Designing a nanobody against a TetR family regulator

The target is a TetR family transcriptional regulator from Ruegeria pomeroyi.

Target sequence: MPTQNRREESAAATRQLLLDAAARMFSQQGFAKTSLSDIAARAGATKGALYHHFSGKEALYASCYEQQAAKVAAIVRAAGTSGDPWQDTLEKCRAFLGCARLRHLNAVPIQEAIIVLGWQRWRELDSAHTMGELELALARLSDAGLLGSFDRRLLADSLFAVLVSAMMTLSESRDRAATEAELMRQLSAFLSGVMSASNRPIESEGT

Starting nanobody, numbered sequentially: EVQLVESGGGVVQPGGSLRLSCVASRIIVRERYMAWYRQTPGNQRDWLATIQTDGKTFYADSVKGRFTVSRDNAKNTVYLQMNSLRPEDTALYYCRDYQLNYWGQGTLVTVSS

Backbone model:
């Protein structure tokens, strides 16, 4: 009798109901104004059932963010597959920005997640998701000789900050097509500048 | 205005060799990241090789060991030496300046069995 499998499937379903309710409430009210009691009530569950699955509000928030980040990462991964490493990187950036207009892909905004979780915890968590996809794209540029010798982790952090800022600007824009085109032009210029700067010889200081 | 003019394409048998040239005007190729790409009908352009300003070269796995990118600074020209050519190398070949996102018109290479 597979009683253990049924308990695991039921627990997973209950956990998902709590995640769905939490993501909706965090999206509507933000982290600070959302209570665990309200989340449990919206999910049709007790606060005790919620604590069975999550240690607290921050843990539940992190799980909501990670579920969203996995979906965004999948979209970015699927974009830019032409075999042109430069164009592919730009198309992945465009796909990332496009997620800003899809409510279910920006319900737990990255800028809030960084504040709530802190930089270090957020960075470690997102390494398996959207930051991971950016790092892979930069690795492909480096393999193609388009990136030079910059510290790739720090470069990924810097480029990601530019992308998050662009995403916020685009989500508030009234002329999305024109704004996106300008942001992509600036991202292209940024990457070109990084390529040019990284090719300068280090030992040119003299002997 | 910048111009990139590719030449040296033609028809060659499998196993043969061909050298493509890209003559640049109004840029200095040794100061640029220059690349070779190719395109088959109905597909996007595929990156093949890059030469950096310091002369370092990089290759796609599909051509590594068979293709060599080089340049002649006195002639302001970038070359692609293609050896051990295969039918799947049949394509339109383009030279690119990355900083200006400039492409030439391409030169056709046909590898016929």
């Amino acid at each position: 009798m597979p009683t253990q499998n049924r308990r695991e499937e039921s627990a997973a379903a209950t956990r998902q109901l709590l995640l769905d309710a939490a993501a909706r409430m965090f999206s509507q009210q933000g982290f600070a104004k959302t209570s665990l009691s309200d989340i449990a009530a919206r999910a049709g569950a007790t606060k005790g059932a919620l604590y069975h699955h999550f240690s607290g509000k921050e843990a539940l928030y992190a799980s909501c963010y990670e579920q969203q980040a996995a979906k965004v990462a999948a979209i970015v991964r699927a974009a830019g597959t032409s075999g042109d490493p430069w164009q592919d990187t730009l198309e992945k950036c465009r796909a990332f920005l496009g997620c800003a207009r899809l409510r279910h892909l920006n319900a737990v905004p990255i800028q809030e997640a960084i504040i709530v979780l802190g930089w270090q915890r957020w960075r470690e968590l997102d390494s398996a998701h959207t930051m991971g996809e950016l790092e892979l794209a930069l690795a492909r540029l480096s393999d193609a000789g388009l990136l030079g010798s910059f510290d790739r982790r720090l470069l990924a952090d810097s480029l990601f900050a530019v992308l998050v800022s662009a995403m916020m600007t685009l989500s508030e824009s009234r002329d999305r097509a024109a704004t996106e085109a300008e942001l992509m032009r600036q991202l292209s210029a940024f990457l070109s500048g990084v390529m040019s700067a990284s090719n300068r010889p280090i030992e040119s200081e003299g002997t | 205005e910048v111009q990139l003019v590719e030449s040296g394409g033609g028809v060659v048998q499998p196993g043969g060799s061909l050298r493509l040239s890209c003559v640049a005007s109004r840029i200095i190729v040794r100061e640029r990241y220059m690349a070779w790409y190719r395109q088959t009908p109905g597909n996007q352009r595929d990156w093949l090789a890059t030469i950096q300003t310091d002369g370092k070269t990089f290759y796609a796995d599909s051509v590594k060991g068979r293709f060599t990118v080089s340049r002649d600074n006195a002639k302001n020209t970038v070359y692609l030496q293609m050896n051990s050519l295969r039918p799947e190398d049949t394509a339109l070949y383009y030279c690119r300046d990355y900083q200006l996102n400039y492409w030439g018109q391409g030169t056709l290479v046909t590898v016929s069995s």

All structures and binding effects here are computed, and however plausible, they remain unmeasured predictions.

What happens if the nanobody receives R32E in CDR1, with Y98M and Q99H in CDR3? The combination is predicted to boost binding greatly and becomes the current lead. Met98 keeps the old tyrosine's contacts with the target's Trp86, Leu146 and Met195, a hydrophobic patch that may suit a flexible, nonpolar chain. His99 rests against target Met195, which glutamine only grazed, while Glu32 merely brushes target Arg200. No single replacement can take the credit.

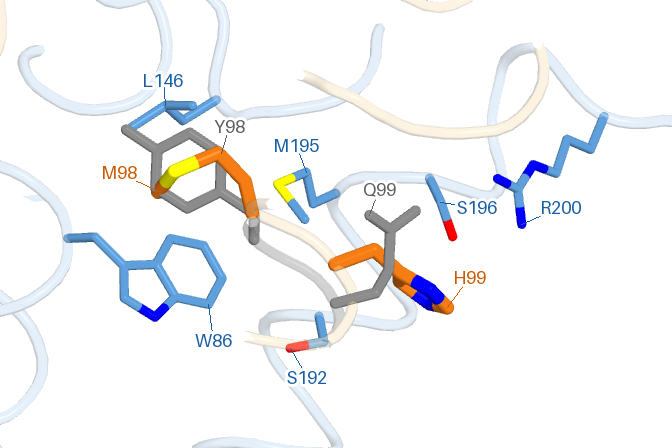
Y98M and Q99H near target Trp86, Leu146 and Met195, with old side chains gray, new ones orange and target residues blue. Dashes in these pictures mark polar contacts in a single prediction; only those that persist from model to model count as bonds in the text.

How about Q52N, D54N and F58A, all in CDR2? This candidate is predicted to bind far worse, and no reliable complex emerges. In the lead, Gln52 hydrogen-bonds to the backbone of target Gly145, Phe58 covers target Ala144 and Gly145, and Asp54 has no lasting contact. Shortening both contacting side chains may remove too much support.

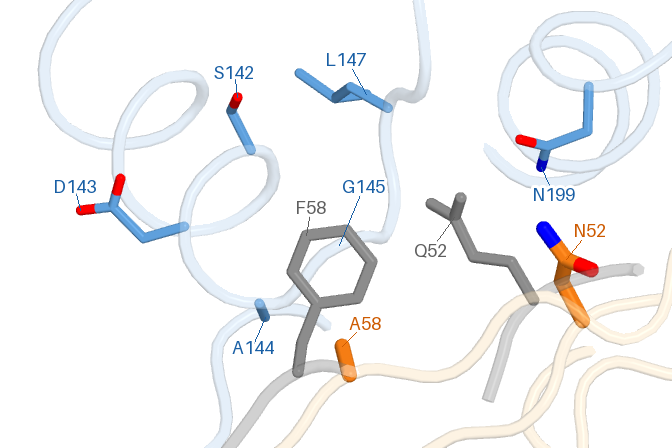
F58A and Q52N beside target Ala144 and Gly145.

Would Q52T, T53H and F58Y suit that loop? They heavily underperform in silico, leaving the binding arrangement uncertain. Threonine may be too short to reach target Gly145 as Gln52 does. But the candidate also enlarges the noncontacting Thr53 and adds a hydroxyl to Phe58, so the cause is unresolved.

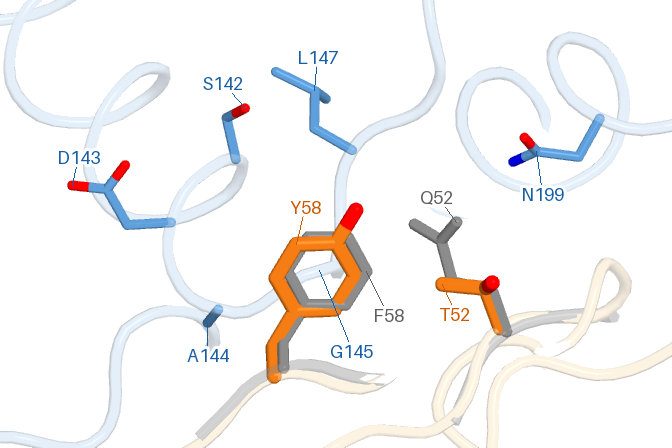
F58Y and Q52T near target Asp143, Ala144 and Gly145.

What does Y33Q do in CDR1? It is predicted to diminish binding sharply, with no dependable placement on the target. The binder's Tyr33 lies against target Gly145, Leu146, Met195 and Ser196 and hydrogen-bonds to the Met195 backbone. Polar glutamine is plausibly a poor partner for the greasy leucine and methionine.

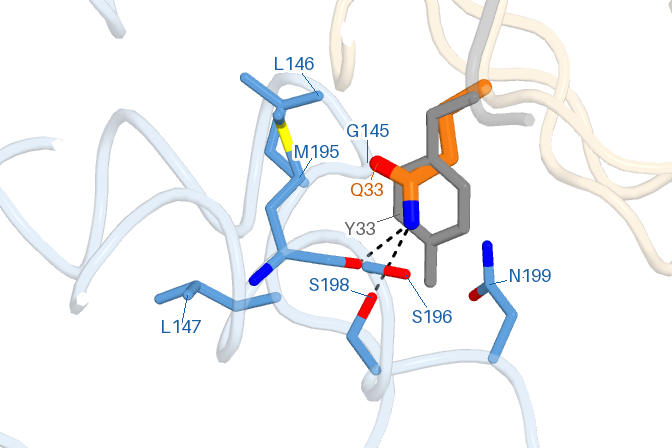
Y33Q among target Gly145, Leu146, Met195 and Ser196.

What about Q52N on its own? The candidate is predicted to bind much more weakly, and its position cannot be modelled with confidence. Asparagine keeps the amide but is one carbon shorter, suggesting that CDR2 needs glutamine's reach to bond with the backbone of target Gly145.

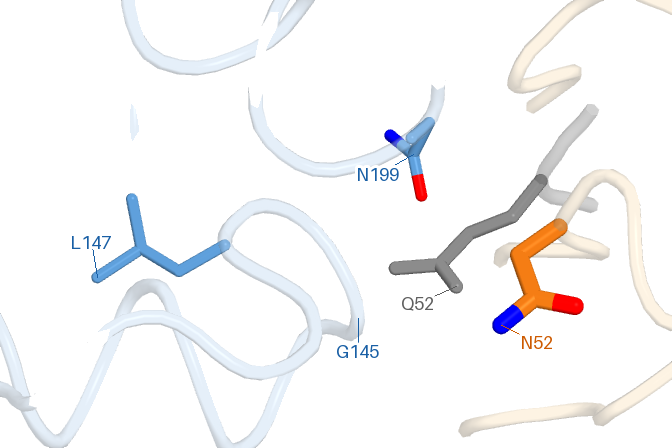
Q52N near target Gly145, Leu147 and Asn199.

Suppose CDR1 takes Y33V? This replacement outperforms the lead by a wide margin in silico and is carried forward. Val33 touches only target Met195, giving up tyrosine's wider contacts and hydrogen bond. However, the binder's Gln52 now settles against target Gly145 and gains a hydrogen bond to the Met195 backbone. Valine seems to keep the spot nonpolar while making room for a neighbor to take over that bond.

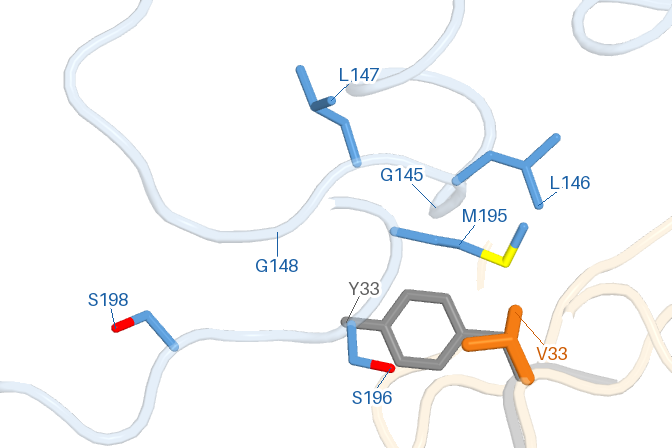
Y33V beside target Gly145, Leu146 and Met195.

What follows from R96G in CDR3? It is predicted to bind far worse than the current lead. Arg96 formed a salt bridge with target Asp84 in the starting design, but now only skims Asp84 and Trp86. With glycine, that touch goes, the binder's Met98 leaves target Trp86, and Gln52 loses its bond to target Met195. Arginine may support the loop's shape or complement the nearby negative charge.

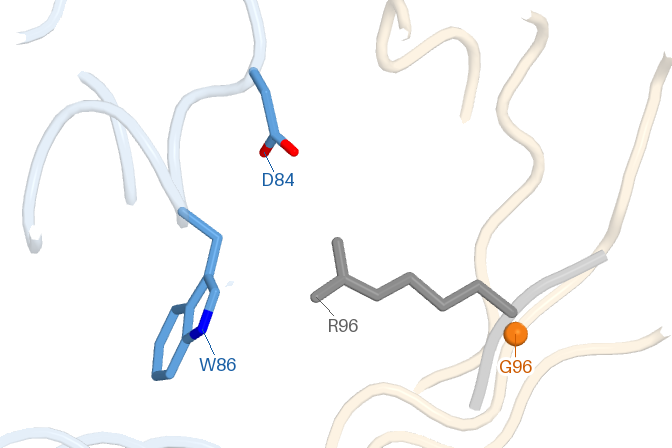
R96G near target Asp84 and Trp86.

What if V33Y, M98Y and H99Q restore the original residues? Together they are predicted to diminish binding greatly. Tyr33 bonds to target Asn199, but the binder's Gln52 loses its close fit with target Gly145 and its bond to Met195. Tyr98 meets the same patch as methionine, while Gln99 lacks the hydrogen bond that His99 makes to target Ser196 in the lead. The losses in both places may matter.

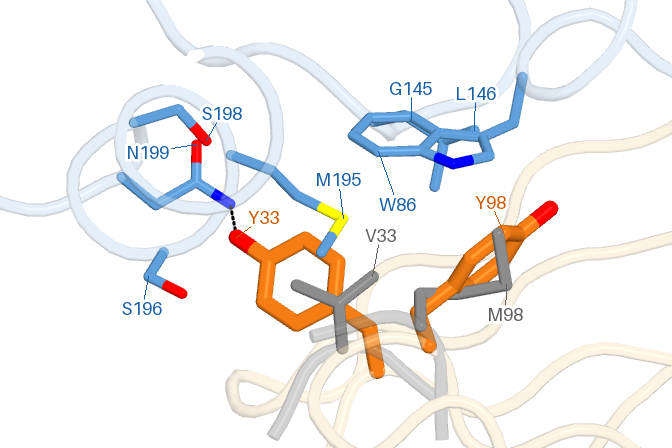
V33Y and M98Y near target Trp86, Leu146, Met195 and Asn199.

How does V33F, a ring without the hydroxyl, fare? It is predicted to bind much more weakly. Phe33 spreads over target Gly145, Leu146, Met195 and Asn199, yet the binder's Gln52 again loses its snug contact with Gly145 and its Met195 bond. Ring bulk itself appears to be the trouble: touching more of the target need not help if a neighbor is displaced.

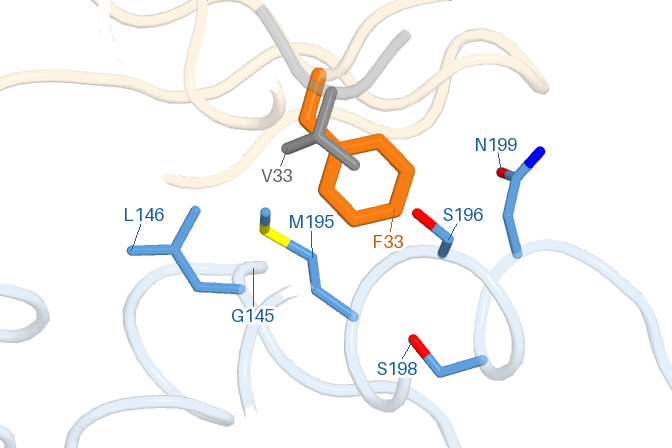
V33F beside target Gly145, Leu146, Met195 and Asn199.

Now consider V33Y, Q52R and M98Y, spread across the three CDRs: what results? The candidate underperforms badly in silico. Tyr33 and Arg52 hydrogen-bond to target Asn199, and Tyr98 retains the hydrophobic contacts, but glutamine's bonds to the target backbone at Gly145 and Met195 disappear. The new bonds apparently do not compensate, though the replacements cannot be judged separately.

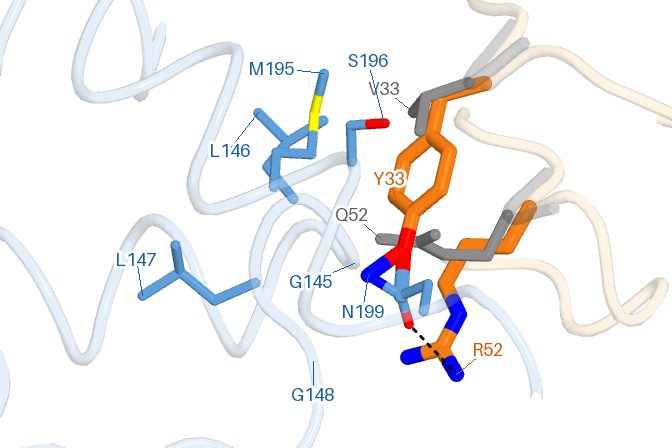
Q52R and V33Y near target Gly145, Met195 and Asn199.

What would Q52Y do in CDR2? A far weaker complex is predicted, with the nanobody docked differently. Tyr52 bonds to target Asp84 and lies against Pro85, Ala144 and Leu146, away from glutamine's backbone partners. The rigid ring probably cannot fill glutamine's role in the earlier arrangement.

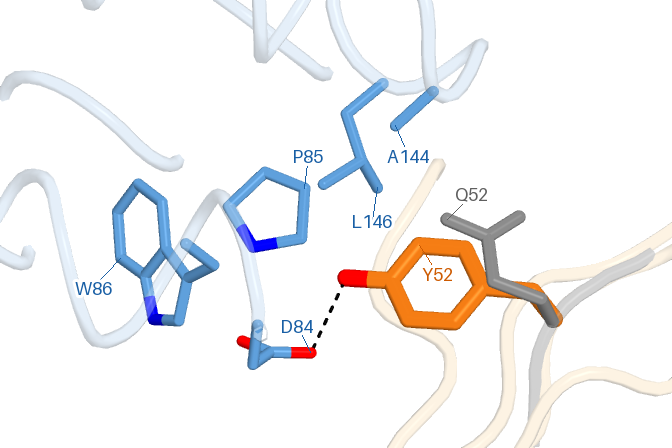
Q52Y near target Asp84, Pro85, Ala144 and Leu146, with the old binder overlaid on the new pose.

And T50F in CDR2, with R96A and M98E in CDR3? These are predicted to diminish binding severely, and no trustworthy structure results. Phenylalanine cannot make Thr50's side-chain hydrogen bond to the backbone of target Ala144, alanine removes the arginine near target Asp84, and glutamate brings charge to the hydrophobic patch. Any of these could be costly.

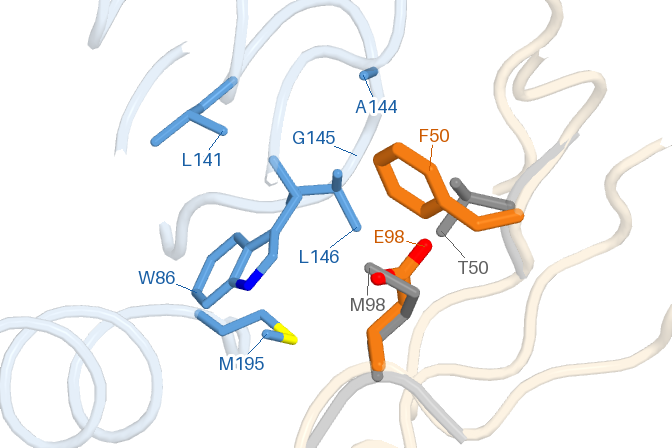
M98E and T50F near target Trp86, Ala144, Leu146 and Met195, with the candidate overlaid on the lead's pose.

What does a positive charge do there, through M98R alone? This candidate is predicted to bind far worse and finds no convincing placement. Met98 nestles against Trp86, on a target helix, and Leu146 and Met195, on target loops. Burying arginine's charged tip among them would probably cost favorable interactions with water.

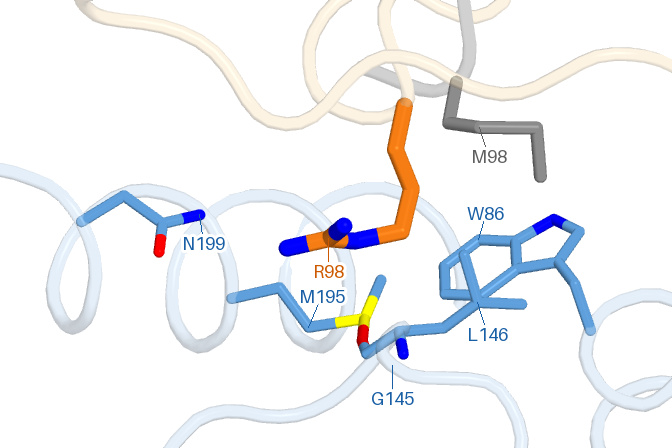
M98R facing target Trp86, Leu146 and Met195.

How does F58Y behave by itself in CDR2? Predicted binding is essentially unchanged, so the lead keeps phenylalanine. Either ring covers target Ala144 and Gly145, whose minimal side chains let a flat group approach closely. The hydroxyl seems to add little.

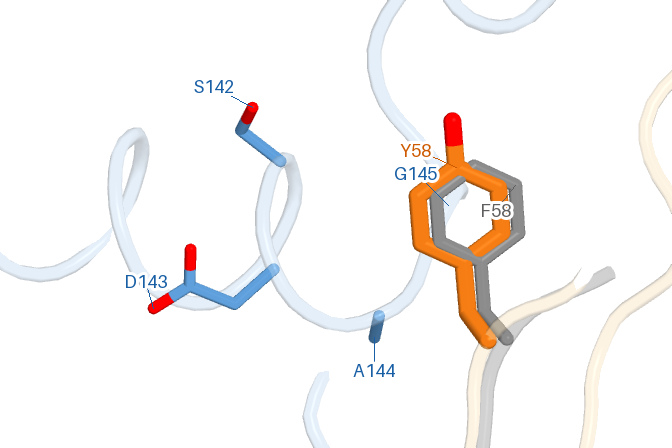
F58Y over target Ala144 and Gly145.

What of T53V in the same loop? It performs about equally in silico and is not adopted. Thr53 only grazes target Ser196 and Ala197, whereas the similarly sized valine leans on Asn199. This position seems peripheral.

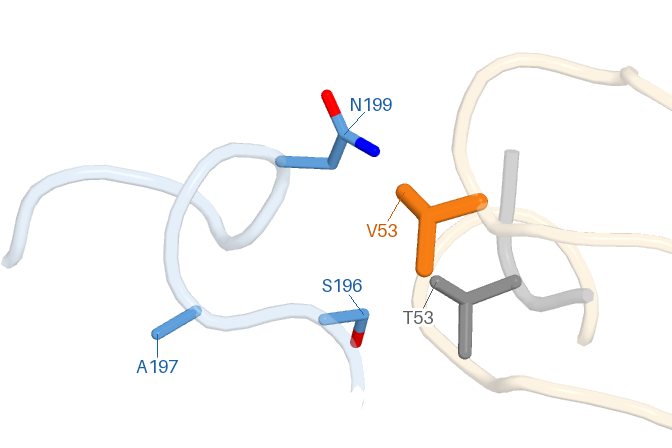
T53V near target Ser196, Ala197 and Asn199.

What happens when Q52R, M98Y and H99Q are combined with Val33 left in place? The candidate is predicted to bind much more weakly. Arg52 hydrogen-bonds to the target backbone at Gly145, Leu147, Met195 and Ala197, and Tyr98 keeps the hydrophobic contacts. Gln99 touches target Ser196 but loses histidine's bond to it and its contact with Met195. That loss, or the cost of burying arginine, may count, but the contacts do not clearly explain so large a drop.

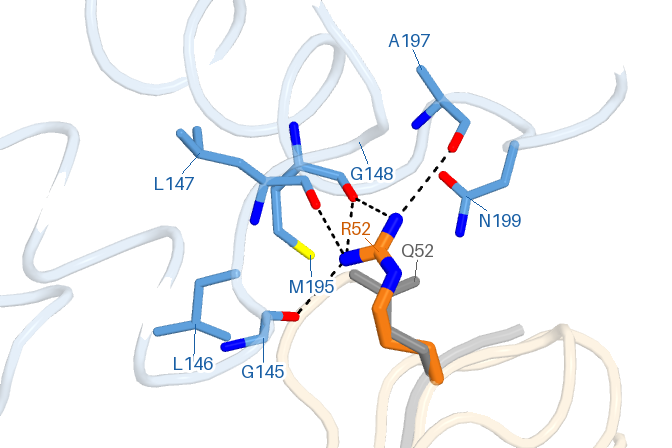
Q52R near target Gly145, Leu147, Met195 and Ala197.

How do Q52D and F58L in CDR2 fare alongside H99T in CDR3? They underperform greatly in silico, with no reliable docking. Aspartate is short and cannot donate hydrogen bonds to backbone carbonyls, leucine lacks the flat ring that covered target Ala144 and Gly145, and threonine may not reach target Ser196. Their separate effects are unknown.

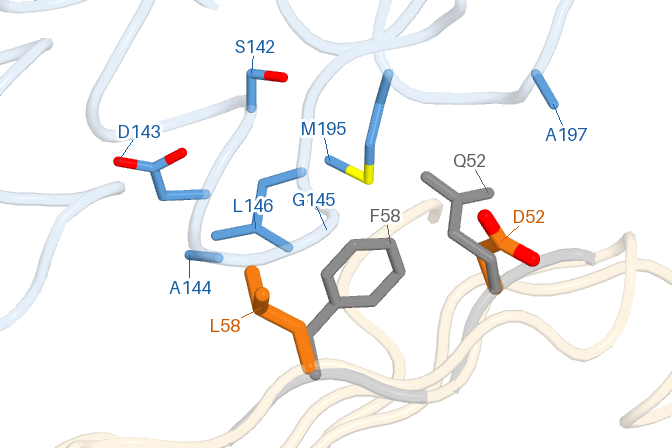
Q52D and F58L near target Ala144, Gly145 and Met195, with the candidate overlaid on the lead's pose.

The best design overall carries R32E, Y33V, Y98M and Q99H. It is predicted to bind far more tightly than the start, with a confidently modelled interface.

Final sequence: EVQLVESGGGVVQPGGSLRLSCVASRIIVREEVMAWYRQTPGNQRDWLATIQTDGKTFYADSVKGRFTVSRDNAKNTVYLQMNSLRPEDTALYYCRDMHLNYWGQGTLVTVSS

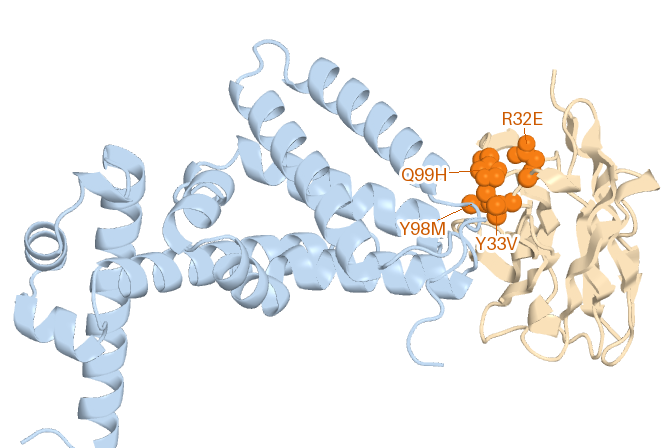
The final complex, with the target pale blue, the binder pale orange and side chains that differ from the start as orange spheres.

What, then, does this target want from a binder? The predictions favor a small nonpolar side chain at binder position 33, leaving Gln52 room to bond with the target backbone at Gly145 and Met195. They favor an uncharged, hydrophobic residue at 98 against target Trp86, Leu146 and Met195; methionine there and histidine at 99, beside target Ser196, are supported only in combination. Arg96 is worth keeping despite its light contact, and position 58 accepts phenylalanine or tyrosine. The binder's Thr50 bonds to target Ala144, while framework Tyr37 bonds to target Asp84 and Trp47 covers target Pro85 and Ala144, though none was tested alone. The predictions argue against rings or glutamine at 33, a shorter or aromatic residue at 52, glycine at 96 and charge at 98.